# Editing a minibinder against a Gleimia UspA domain

The target was a UspA domain-containing protein from Gleimia, possibly a single domain of it: MAIVMSFHGNEESVMALRMAVQTAEVKNTSLEVLVAARNDFKDSKTESDALETLWNELENVKVPFRVSNAPVGVSVAESVLELAREVQAEMIVLGLRQGGSRITDLGVNASRILLDAPCPVLTTTQFGLF

The starting design was a 63-residue minibinder: RRVIELELSSEEEEEDGFDEQMTFRIEGTDEEIEEIIEDLMEEYPEFQDFLESLYEFFRRRRR

In silico complex, binder last:
């Protein structure tokens, strides 16, 4: 069983990553991290900074984890849902931006994940749990 | 000693069915993992940006 989350390099996905790590460690399950397609980064420097943040957050993780990148040309929602089916995910952790944007900053992708998930979906915002 | 699993895809869309996904299971001490990643960067230049970030992460920690 695994916890699945998507990482986009923004504040809400960093909070979602921390939540996913904490959840996986509490449940003693594995963690699947899907890194968003390069088209979601504004430039290569931003992508490099995001990946460094990802590895720093995973440095001390106490459960098995796997990191995957999303293929270019496949929607984030499709990538997340397919990964969740493949690994028989017990939960998807999804980061949503609150405030000056709609709660569904991913728009169609977030909506599709929430409607079609084969498992419970836990949402966070940029405020997180801690 | 660590185990790191990566599942990387470099192909854009291939409607004919196969995204070329590569799965890497990297196990060893931090020094061994750093060397393996360096070898992978040479063998798989299409994944270099992703692998380089991981390589720098391990290299930096060895200071």
């Amino acid at each position: 069983m695994a916890i699945v989350m998507s990482f986009h390099g923004n504040e809400e996905s960093v909070m979602a990553l921390r939540m996913a790590v904490q959840t996986a460690e509490v449940k003693n399950t594995s963690l699947e991290v899907l890194v968003a397609a390069r088209n979601d980064f504004k430039d290569s420097k931003t992508e490099s900074d995001a990946l460094e943040t990802l590895w720093n957050e995973l440095e001390n993780v106490k459960v098995p984890f796997r990191v995957s990148n999303a293929p270019v040309g496949v929607s984030v929602a499709e990538s997340v849902l397919e990964l969740a089916r493949e690994v028989q995910a017990e939960m998807i952790v999804l980061g949503l931006r609150q405030g000056g944007s709609r709660i569904t900053d991913l728009g169609v992708n977030a909506s599709r994940i929430l409607l079609d998930a084969p498992c419970p979906v836990l949402t966070t915002t940029q405020f997180g749990l801690f | 000693r660590r185990v790191i699993e990566l599942e990387l895809s470099s192909e854009e869309e291939e409607e004919d069915g196969f995204d070329e996904q590569m799965t890497f299971r990297i196990e060893g001490t931090d020094e061994e993992i750093e060397e393996i990643i360096e070898d992978l960067m040479e063998e798989y230049p299409e994944f270099q940006d992703f692998l380089e970030s991981l390589y720098e992460f391990f290299r930096r920690r060895r200071r």

The site combined a target strand, F65 to N69, with a neighboring helix carrying L51, W55 and E59. The binder's first strand paired with the target strand through backbone hydrogen bonds, while its second helix laid F50, L54 and F57 against target W55.

Nothing was tested at the bench, so all structures and binding effects here are model predictions. Each step edited the reference, meaning the best design so far, and its edits were kept only if it became the new reference.

## The helix facing target W55

The first step, D49N with L54H, ranked lower than the start. Binder D49 had sat near the like charge of target E47, and L54 had packed against target W55. The edited binder could not be placed with confidence. Removing a repulsion seems harmless, so the polar histidine was the likelier culprit, though the pair could not be separated.

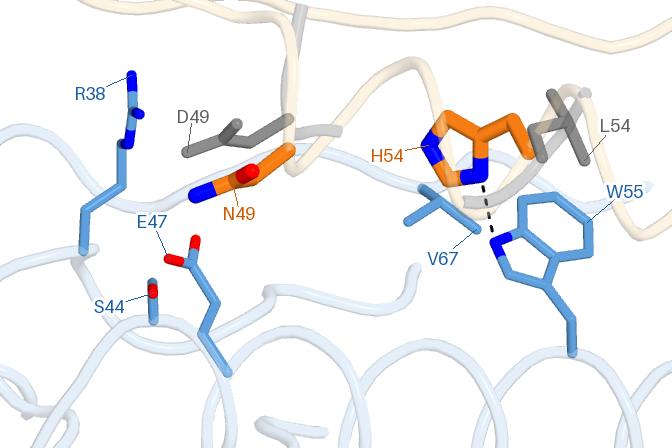
L54H and D49N near target R38, E47 and W55, with old side chains in gray, new ones in orange and target residues in blue. Only one of the repeated predictions is pictured each time, with dashes for its possible hydrogen bonds; only those that persist from model to model count as bonds in the text.

L54F alone also underperformed in silico. Leucine's contact with target W55 gave way to an uncertain binding mode. Since phenylalanine is hydrophobic too, the position probably depended on leucine's size and shape.

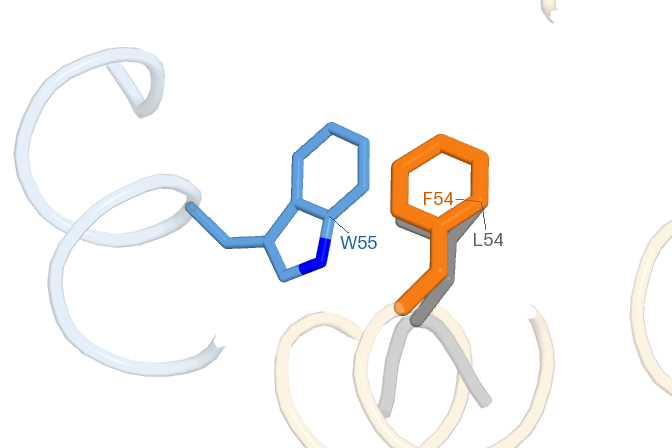
L54F beside target W55.

## The paired strands and their surroundings

E5M with E7M brought a predicted loss. Both binder glutamates had lain against target R66, with E7 forming a salt bridge to it. Methionines cannot supply that attraction, which may explain why no reliable arrangement emerged.

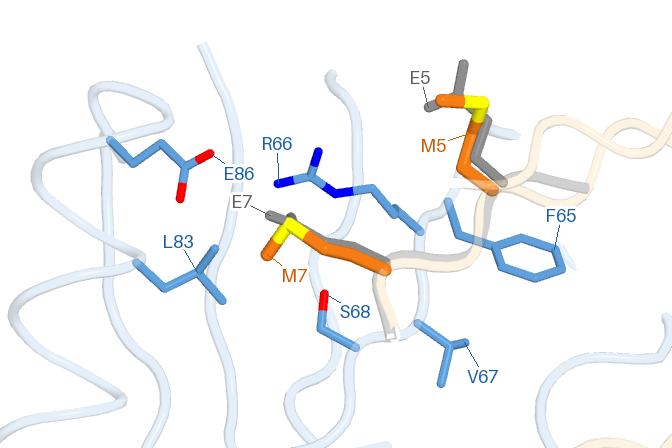
E7M and E5M opposite target R66, V67 and S68.

The next step, E7F with L8F, was predicted to bind more weakly. It gave up the same salt bridge and enlarged binder L8, which had rested on target N69. Placement was again uncertain, perhaps because aromatic rings suited this polar stretch poorly.

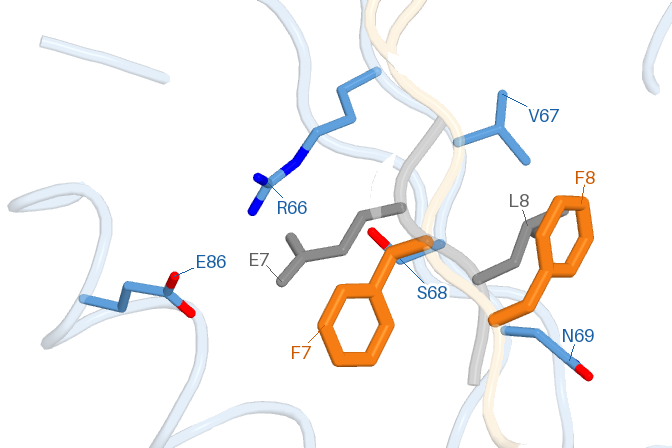
E7F and L8F near target R66, S68, N69 and E86.

E7R with F57H ranked far higher and became the reference. Binder E7 had been attracted to target R66 but close to the like charge of target E86. Arginine reversed this, bridging to E86 while still packing on R66 and keeping the strand pairing. On the binder's helix, H57 retained phenylalanine's packing on target W55 and N56 and added hydrogen bonds to N56 and E59. Binder E11 and D49 also reached target R38. Better polar matching at either edited position could have driven the gain.

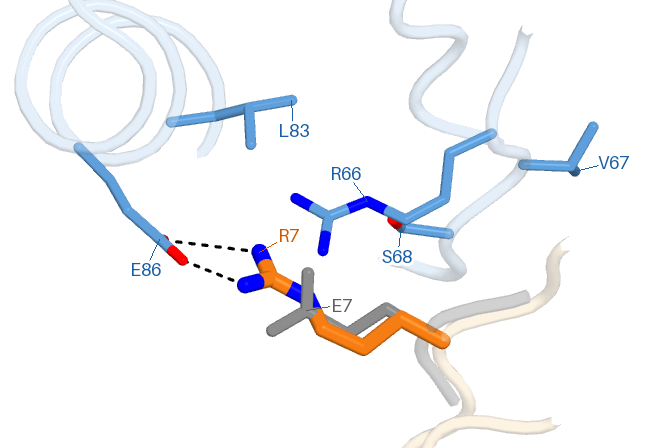
E7R among target R66, S68, L83 and E86.

## The patch around target V35 and L51

D49A with F50M gave a predicted gain, and both edits were kept. Alanine barely reached the target, surrendering the salt bridge to R38 but escaping the repulsion from E47. Binder M50 covered target V35, L51, W55 and V67 as phenylalanine had, though it lost N69. A flexible chain may have fitted this hydrophobic patch better, or the charge removal may have mattered more.

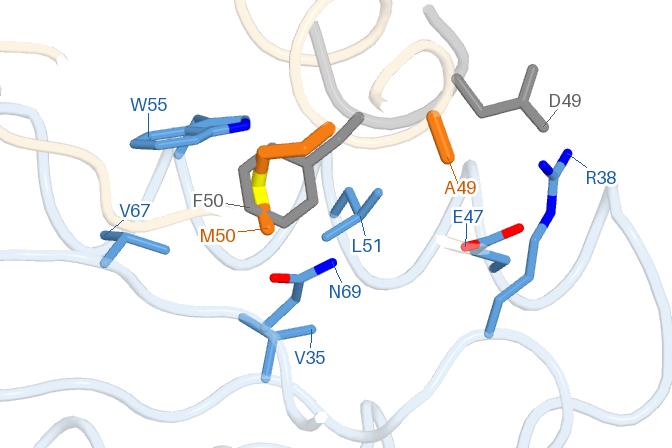
F50M and D49A near target V35, R38, E47, L51 and W55.

## Along the binder's first strand

E5M with L6I ranked lower. Binder M5 kept glutamate's packing on target R66 and backbone bond to V67, without its negative charge. L6 had packed on target W55, whereas isoleucine, which branches closer to the backbone, only grazed it. Binder S9 also slipped off target P71.

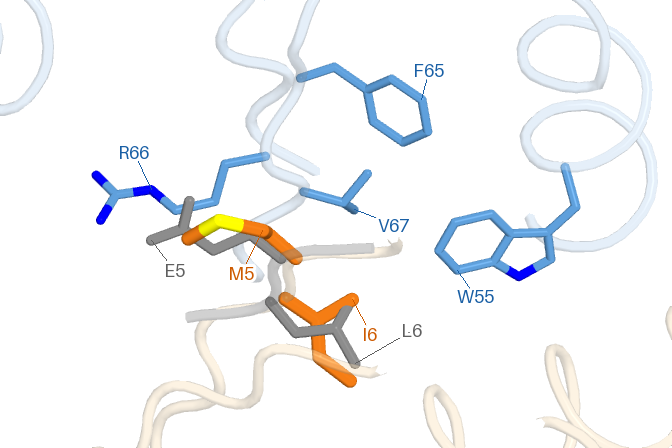
E5M and L6I near target W55, R66 and V67.

S9T with E46M outperformed the reference in silico and replaced it. Like serine, binder T9 made a backbone hydrogen bond to target N69 and packed on P71. Binder position 46 had no lasting target contact in either form. Threonine favors strands and might have steadied this one, but the contacts did not explain the gain.

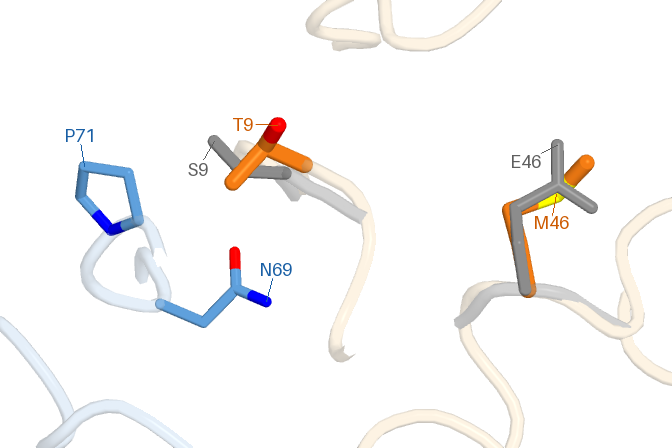
S9T and E46M, with target N69 and P71.

L6E alone caused a large predicted loss. Leucine's packing on target W55 gave way to a complex that could not be modelled confidently. Together with the isoleucine result, this suggested a need for a nonpolar side chain that reaches the tryptophan ring.

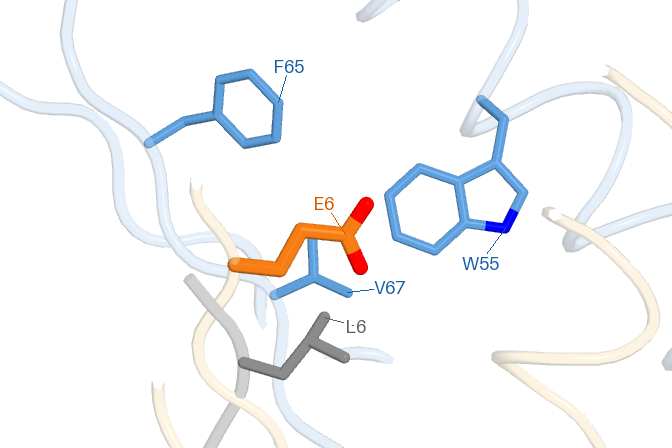
L6E near target W55, F65 and V67.

E5K with L8F ranked far lower. Binder K5 kept the old contacts but put a positive charge beside target R66, and F8, like leucine, hardly met target N69. Elsewhere, binder E12 lost its salt bridge to target R38, and H57 merely packed on target E59 instead of hydrogen bonding to it. New packing of binder R7 on target S68 evidently did not compensate.

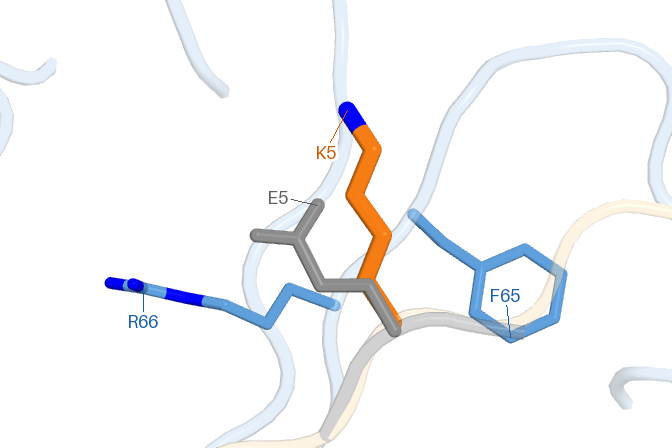
E5K beside target F65 and R66.

## Around target E59 and the strand edge

The design carrying L6I and H57R was predicted to bind far more weakly. Binder I6 again skimmed target W55. R57 still packed on that ring but lost histidine's hydrogen bonds to target N56 and E59, and formed no salt bridge despite the nearby acid. The link from binder E12 to target R38 also disappeared. Either edit could have contributed.

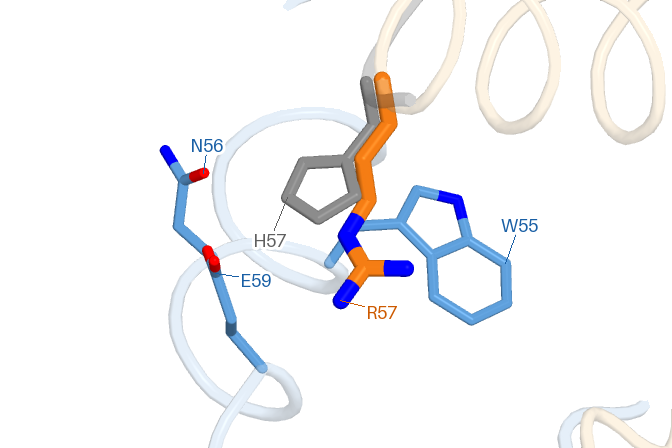
H57R near target W55, N56 and E59.

R61L, made alone, was predicted to bind more tightly and was carried forward. Leucine gave up arginine's salt bridge to target E59 but still packed against that residue, and binder H57 now did so too. Exposed salt bridges often contribute little, so snugger packing plausibly outweighed the lost attraction.

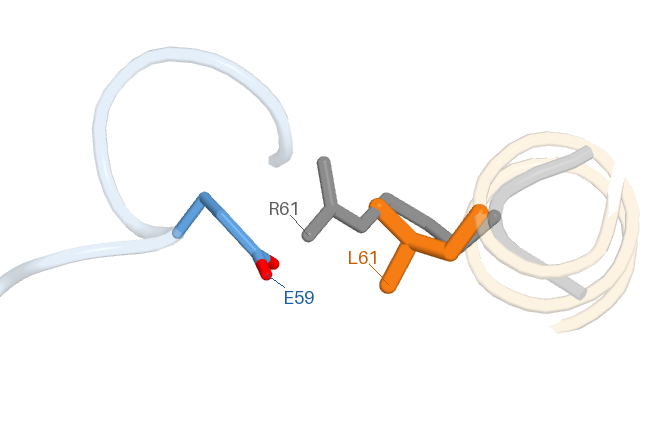
R61L beside target E59.

A large predicted loss followed R7K with L54F. Binder K7 preserved the salt bridge to target E86 but lost the backbone bond to N69. F54 still packed on target W55, yet binder R2 and H57 lost their contacts with target E59, as though the ring had displaced the helix. L54F had already underperformed alone, so lysine's share was unclear.

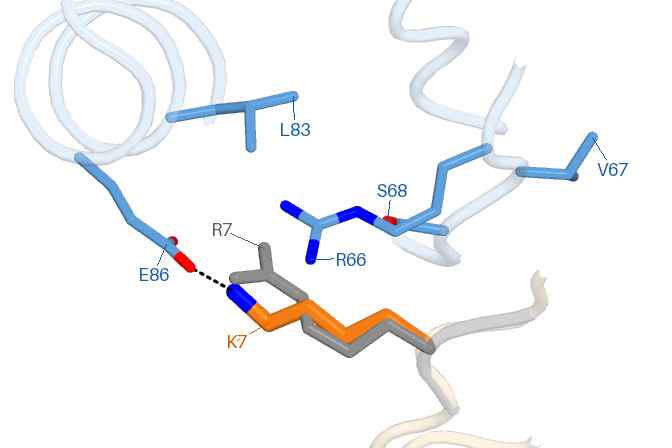
R7K near target R66, S68 and E86.

## The edges of the site

T9S with S53R ranked lower. Binder S9 kept the backbone bond to target N69 but lost threonine's packing on P71. R53 stayed against target L51, reached S48 and formed a salt bridge with E52, at the cost of serine's hydrogen bond to W55. The new charge pair apparently did not repay those losses.

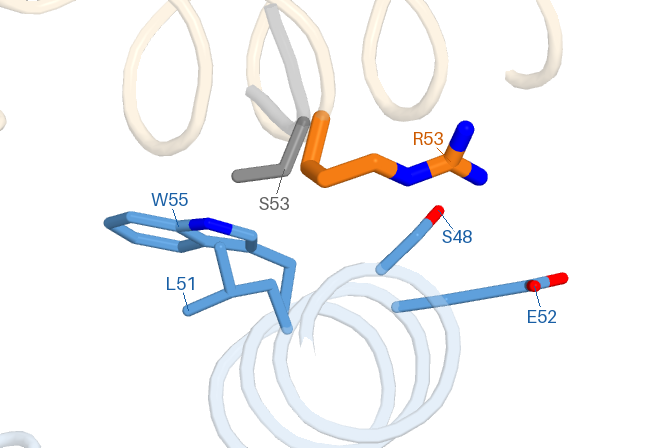
S53R among target S48, L51, E52 and W55.

M22R with R63Q yielded a predicted gain and became the reference. Neither binder position touched the target consistently, before or after. Binder T9 and M50 gained packing on target N69, while M50 left V67. Any benefit was presumably indirect, and these small shifts did not establish its cause.

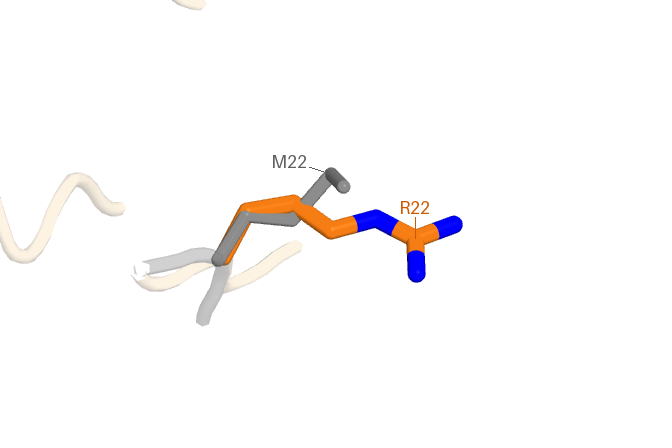
M22R, with no target residue close enough to be drawn.

D19I with A49T ranked about level with the reference, which stayed. Binder position 19 remained out of steady contact, while T49 packed on target E47, which alanine had only brushed. Binder T9 lost its packing on target N69 and E11 its salt bridge to target R38, possibly offsetting that addition.

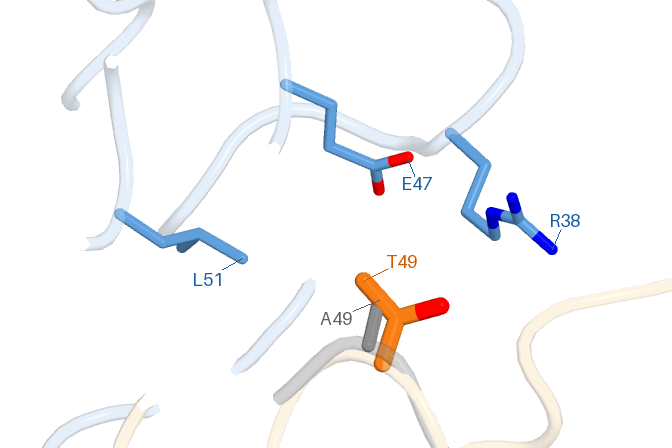
A49T near target R38, E47 and L51.

T23D with A49T likewise made no clear predicted difference and was not kept. Binder D23 just grazed target R66, where threonine had made no steady contact, and T49 again packed on target E47. In neither pairing did that extra contact bring an evident advantage.

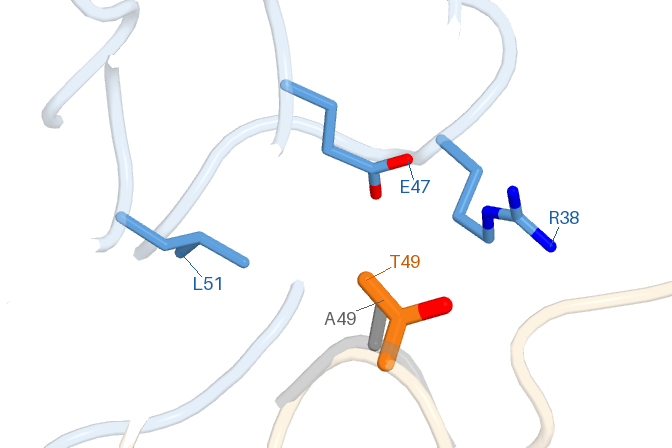
A49T shown with target R38, E47 and L51.

## The complete interface

The best design ranked far higher than the start and had a confidently predicted interface. It carried E7R, S9T, M22R, E46M, D49A, F50M, F57H, R61L and R63Q: RRVIELRLTSEEEEEDGFDEQRTFRIEGTDEEIEEIIEDLMEEYPMFQAMLESLYEHFRRLRQ

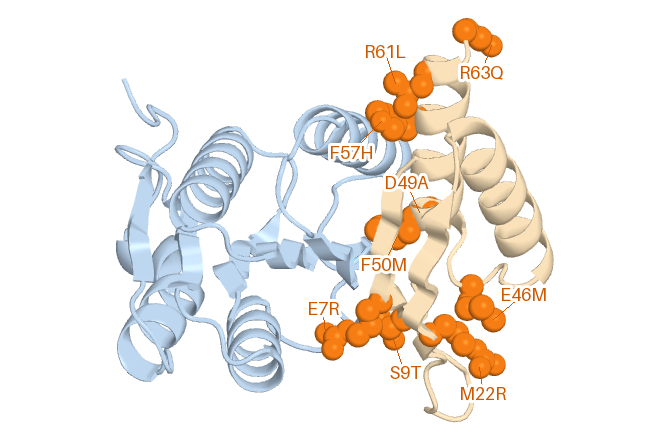
The final complex, with the target in pale blue, the binder in pale orange and side chains that differ from the start as orange spheres.

The predictions favored a binder that paired its strand with target V67 and N69 and covered target W55 with leucines at binder positions 6 and 54. Single edits argued against an acid at 6 and an aromatic ring at 54, and supported leucine over arginine at 61, against target E59.

Other preferences rested on paired edits and were less certain. Along the binder strand, the predictions favored glutamate at 5 beside target R66, arginine at 7 reaching target E86, and threonine at 9 against target P71. On the binder helix, they favored a small neutral residue at 49, methionine at 50 on target V35 and L51, serine at 53 hydrogen bonding to target W55, and histidine at 57 between target W55 and E59. Binder R2 added a salt bridge to target E59, as did E11 and E12 to target R38, though none was edited.

Designs with methionine or lysine at binder position 5, isoleucine at 6, phenylalanine at 8, or arginine at 53 or 57 all ranked lower. Overall, the predictions favored preserving the close fit around target W55 over adding bulk or another salt bridge nearby.